# Fitting a minibinder to a flavin reductase-like protein

How can a small helical protein cover a surface where greasy side chains, polar groups and exposed backbone lie close together? Burying the first is favorable, but the others must give up their bonds to water. The strands and loops of this site, on a flavin reductase-like domain-containing protein from Sordariomycetes, pose that problem.

Target: MRLLANPVVVCTSTHGGVPRALTMSSFTSLTLAPTPLVTFNVATPSRTLDAIAASGEFNIHILAGDAAGAAVADHFTRGNLDGVFKGLVTLNEGVDRAPVLGGEGVLRVLRCKVLEDGPAGGLVRVRDHVIVVGEVIEMMPGKKAEEFGLAYADRRYRQVGDVIAKD

Starting 84-residue binder: GYEDLQARAERLSSREADEFMDGLQFFLQELAFAASRGDFDKEDRKEFMKDFKKNYAKEFAEASSELADLVADFAKFLLDLMFG

A model of the two together, with the target as the first chain:
């Protein structure tokens, strides 16, 4: 599957006042009525997943398709290292809320809640992975507008290219 | 049900489990594209599942029939979770 291009996002959550983050390339958004949904899968164990499960909330950061976005993505690939949030611009007010990352590499932030409807809810376990299904309850602007999100394919961060003309 | 799907997934080898997760990721991407084109009602979802099974067989031609059936069954469960 190295040839398949995927969006790259950073997910943040919090539990017990401890912020958590994880870069992921399994993210999918579904633009549906009545509410937009997002899905992604997380390998277990994951401290970010634990925070999502405990709090029921998370933010998805759509990253810029440039060096700034790639830097944000790369920063969180190793997960929840000590001081991983040190020096980063965050925009949220409350200490018990999932961090909202600000800065040049963030295009949009989706504030999400884990789906509570349905027979299994939004945490669908598959062996050593969990598929997370969430509802988008708020969309917040980032620093950059009118840019496409960061992609990942063949072990490289990628930029979305020009429009392919239809004739 | 969900418990049966989980039990079937637990019996997969590590390689099969990786292939299975790739299949579900493929499903979610196909779903996002299909759902973006209109209302995506119950009849649309039935047609989508038929099309997905055909597209999966083409993209994952080396998958066993057992793995393909599990992908399809789990995909249907996810679809019902999201739209049911």

All structures and outcomes here are computed predictions, untested by experiment. Each substitution is made in the working design, the best so far.

## 1. F74E

Problem: What happens when glutamate replaces F74 in the binder's helix 4?

Solution: F74E leaves predicted binding about level and is not kept. Packing against target V124 and V126 fades, and binder Q6 loses its hydrogen bond. Binder L24 and M82 reach target V126 and T39 respectively, perhaps compensating.

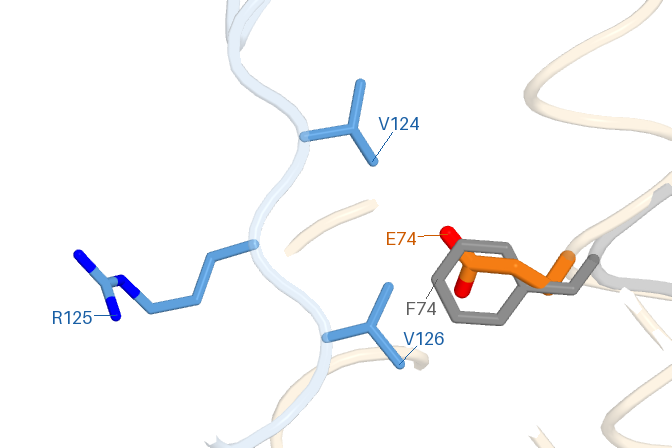
F74E beside target V124, R125 and V126, with the old side chain gray, the new one orange and target residues blue. Dashes in these pictures mark polar contacts in a single prediction; the text goes by what most predictions agree on, which may be fewer bonds.

## 2. L12Q

Problem: How does glutamine fare at the binder's loop position 12?

Solution: L12Q brings a large predicted loss. Leucine's backbone hydrogen-bonds to target R127, whereas the variant cannot be placed reliably. Glutamine has the same backbone atoms, so leucine's side chain may be holding the loop in shape.

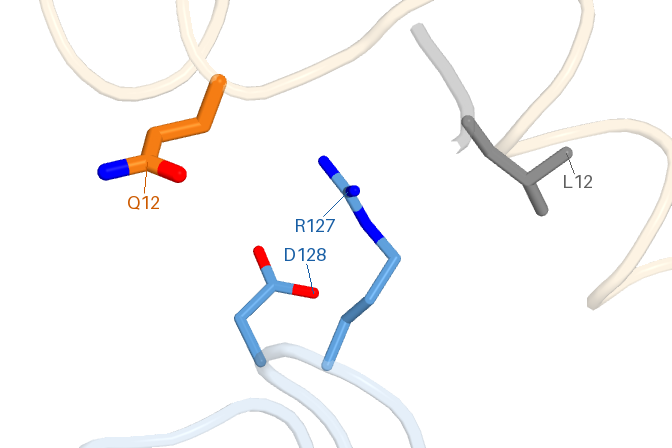
L12Q, overlaid on the earlier pose, near target R127 and D128.

## 3. L78Y

Problem: Does tyrosine suit position 78 in the binder's helix 4?

Solution: L78Y is predicted to bind far worse. Leucine rests against target V124; with tyrosine, no dependable binding arrangement emerges. A bulky ring with a polar tip probably fits this nonpolar spot poorly.

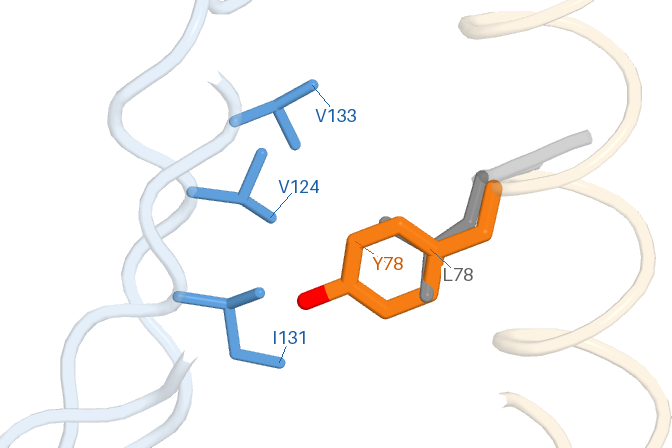
L78Y with target V124, I131 and V133.

## 4. L12R

Problem: What does arginine do at binder position 12?

Solution: L12R is far inferior by the score. Where leucine's backbone bonds to target R127, the variant's whole placement is uncertain. Charge repulsion could contribute, but neutral glutamine also fares badly, suggesting that losing leucine is the shared cause.

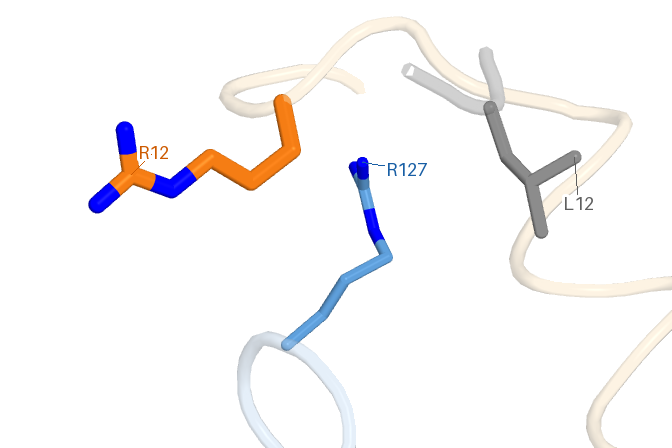
L12R, overlaid on the earlier pose, near target R127.

## 5. F20H

Problem: What follows when histidine replaces F20 in the binder's helix 2?

Solution: With F20H, the modelled interface deteriorates sharply. Phenylalanine lies against target V126, while the variant finds no convincing orientation. The smaller, more polar ring is presumably a poor partner for valine.

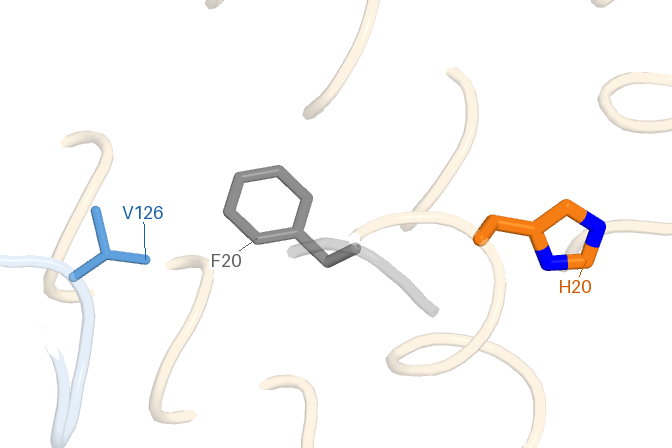
F20H, overlaid on the earlier pose, near target V126.

## 6. F20Y

Problem: How does tyrosine compare at the same position?

Solution: F20Y is a poorer predicted binder. The ring still meets target V126, but among other shifts, binder E10 and F77 stop packing against target R127 and V124 respectively. As with histidine, added polarity seems unwelcome.

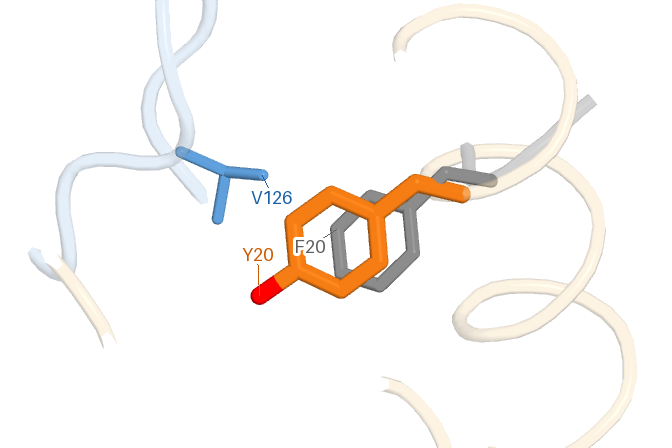
F20Y beside target V126.

## 7. L28Q

Problem: How does glutamine fare at position 28 in the binder's helix 2?

Solution: L28Q gives a predicted gain and becomes the working design. Leucine only grazes target T28, L30 and T39. Glutamine sits against target T39 and hydrogen-bonds to it and N41, so its amide probably satisfies polar strand residues that leucine cannot. Binder L81 and M82 also gain packing, while M21 leaves target V126.

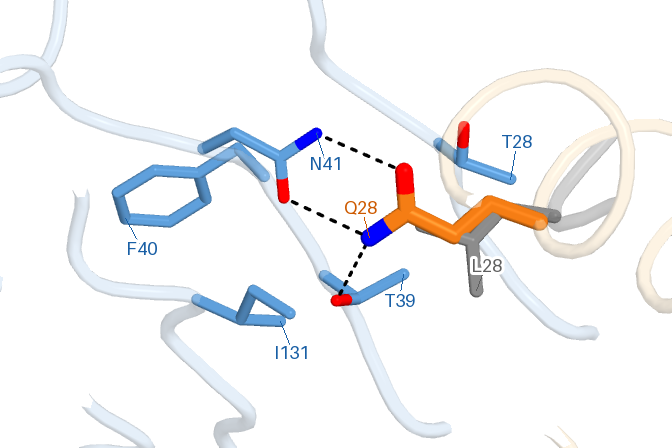
L28Q among target T28, T39, F40, N41 and I131.

## 8. Q6E

Problem: What comes of putting glutamate at position 6 in the binder's helix 1?

Solution: Q6E causes a large predicted loss. A hydrogen bond to the backbone of target R125 gives way to a salt bridge with its side chain. Glutamate lacks glutamine's hydrogen-bond donor, and the charge pair may not repay the cost of shedding water.

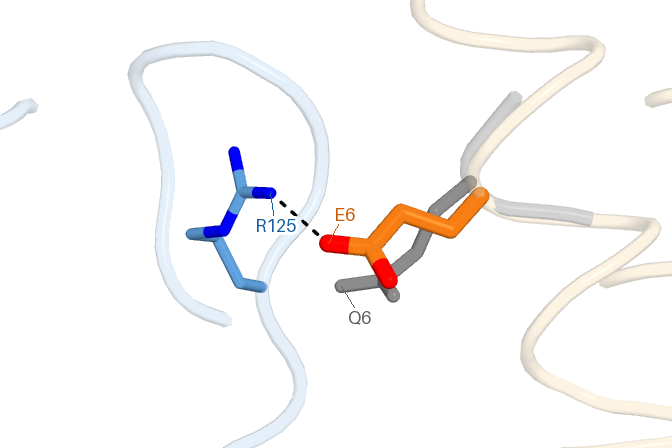
Q6E beside target R125.

## 9. A17I

Problem: Does isoleucine suit position 17 in the binder's helix 2?

Solution: The modelled interface improves with A17I, which joins L28Q in the working design. Both side chains touch target R127, but isoleucine plausibly covers more of its hydrocarbon stem. Binder L24 also reaches target I131, although binder E10 loses its hold on R127 and binder M82 leaves target T39.

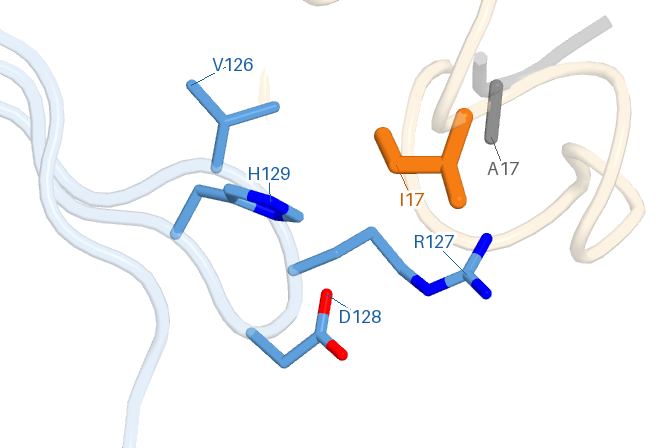
A17I with target V126, R127, D128 and H129.

## 10. E10D

Problem: What if binder E10 is shortened to aspartate?

Solution: E10D is about equal by the score and is not adopted. Glutamate merely brushes target R127, whereas aspartate forms a salt bridge with target R125. Binder A9 loses its backbone hydrogen bond to R127, possibly cancelling any benefit.

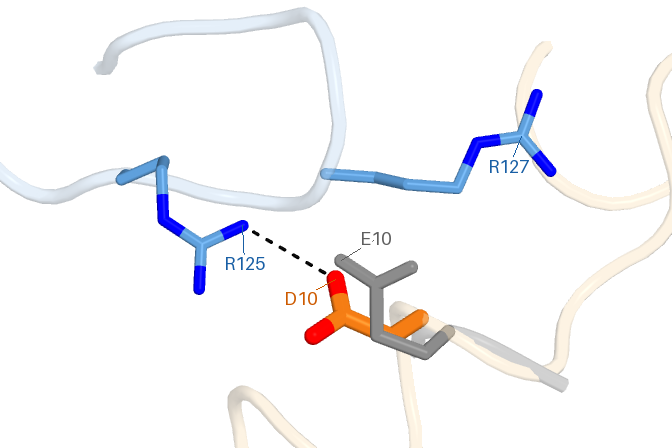
E10D with target R125 and R127.

## 11. L79D

Problem: What does aspartate do at position 79 in the binder's helix 4?

Solution: L79D is predicted to bind much worse. Neither residue touches the target consistently, so direct contacts offer no explanation. Aspartate may disturb the helix or the binder's own packing, consistent with binder L24 and L81 slipping off target I131 and G121.

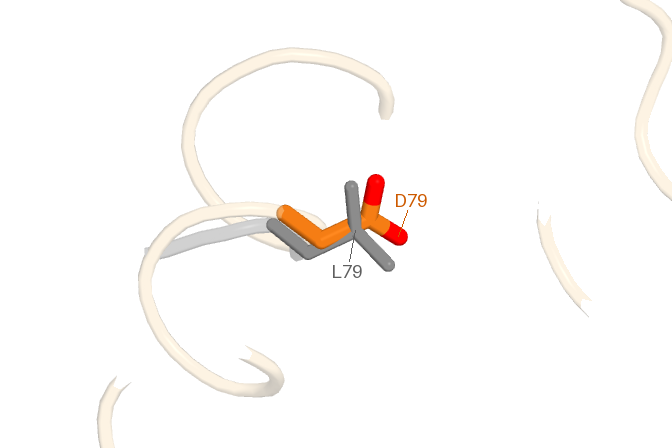
L79D, with no target residue near enough to draw.

## 12. A32S

Problem: What happens when binder A32 becomes serine?

Solution: A32S makes little predicted difference, so alanine stays. Alanine skims target T28, S29 and L30; serine hydrogen-bonds to the backbone of S29. That bond may simply replace one with water.

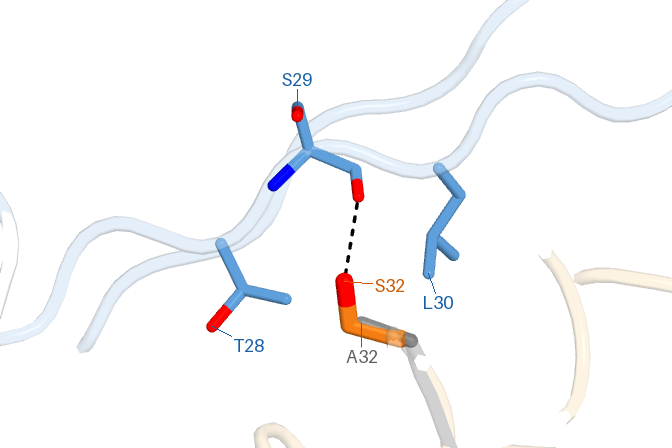
A32S beside target T28, S29 and L30.

## 13. M82S

Problem: How does serine fare in place of binder M82?

Solution: M82S is inferior by the score. Methionine nestles against target L37 and V133, while serine scarcely reaches target L30 and L37. The short polar side chain probably leaves this hydrophobic patch poorly covered.

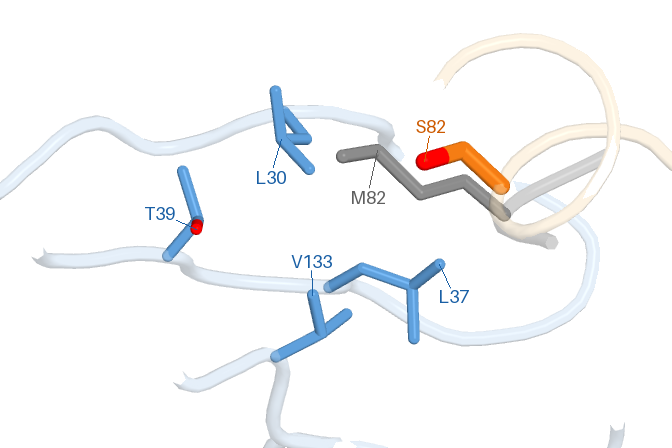
M82S with target L30, L37, T39 and V133.

## 14. F83E

Problem: What follows when glutamate replaces F83, near the binder's end?

Solution: Predicted binding holds roughly steady with F83E, which is not kept. Packing against target L32 dwindles, while binder Y2 picks up target P119. The ring's contact appears dispensable.

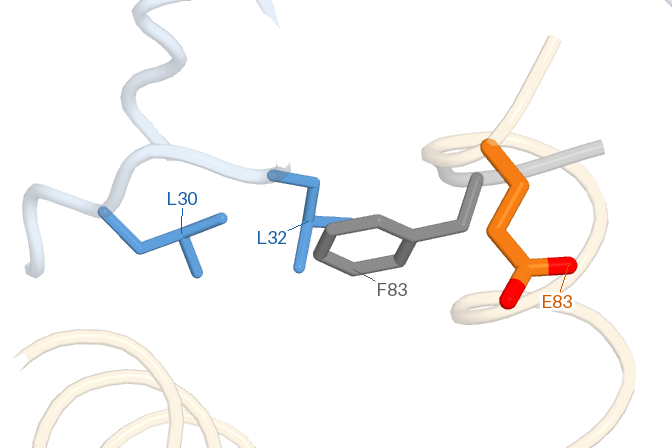
F83E near target L30 and L32.

## 15. F77R

Problem: Does arginine suit position 77 in the binder's helix 4?

Solution: The modelled interface deteriorates with F77R. Phenylalanine covers target P119 and V124, whereas arginine makes no lasting target contact. These nonpolar residues likely offer its charge no partner.

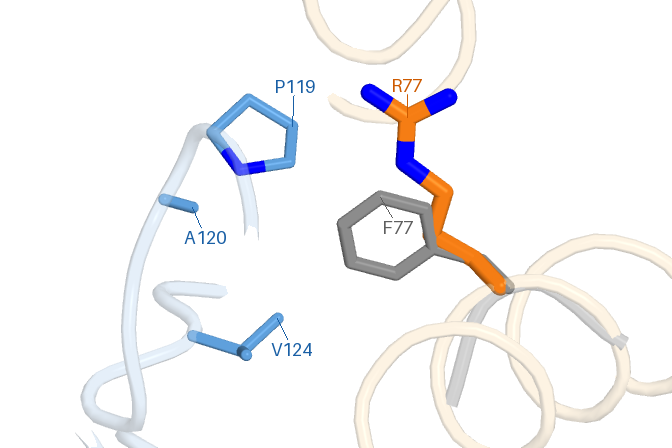
F77R near target P119, A120 and V124.

## 16. Q25H

Problem: What if histidine replaces Q25 in the binder's helix 2?

Solution: Q25H is a comparable predicted binder, and the working design is unchanged. Either residue leans on target S26, suggesting a similar role. Renewed packing of binder M82 against target T39 brings no clear advantage.

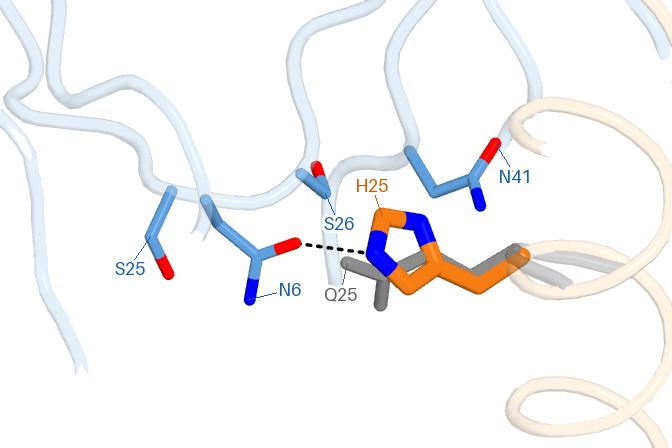
Q25H among target N6, S25, S26 and N41.

## What does this target want from a binder?

The best design overall is A17I+L28Q, predicted to bind far better than the start, with a confidently modelled interface.

Final sequence: GYEDLQARAERLSSREIDEFMDGLQFFQQELAFAASRGDFDKEDRKEFMKDFKKNYAKEFAEASSELADLVADFAKFLLDLMFG

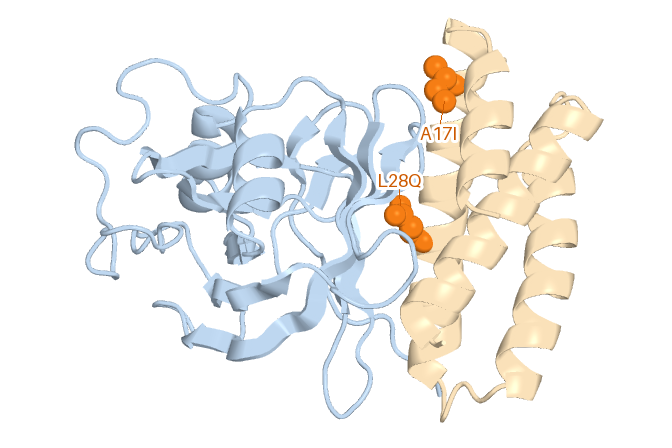
The final complex, with the target pale blue, the binder pale orange and the A17I+L28Q side chains as orange spheres.

The predictions favor nonpolar cover for the target's nonpolar patches: binder F20 on target V126, F77 on P119 and V124, L78 on V124 and I131, and M82 on L37 and V133. They also prefer isoleucine to alanine at binder position 17, against target R127.

At polar sites they favor neutral amides, with binder Q28 bonding to target T39 and N41, and binder Q6 to the backbone of target R125. The backbones of binder A9 and L12 engage target R127.

Binder positions 10, 25, 32, 74 and 83 tolerate the substitutions tried, without predicted gain. The models disfavor glutamate at binder position 6, more polar replacements at 20, 77, 78 and 82, and polar or charged replacements for L12 and L79, which may support the binder's own shape. A new salt bridge or hydrogen bond alone does not ensure better predicted binding.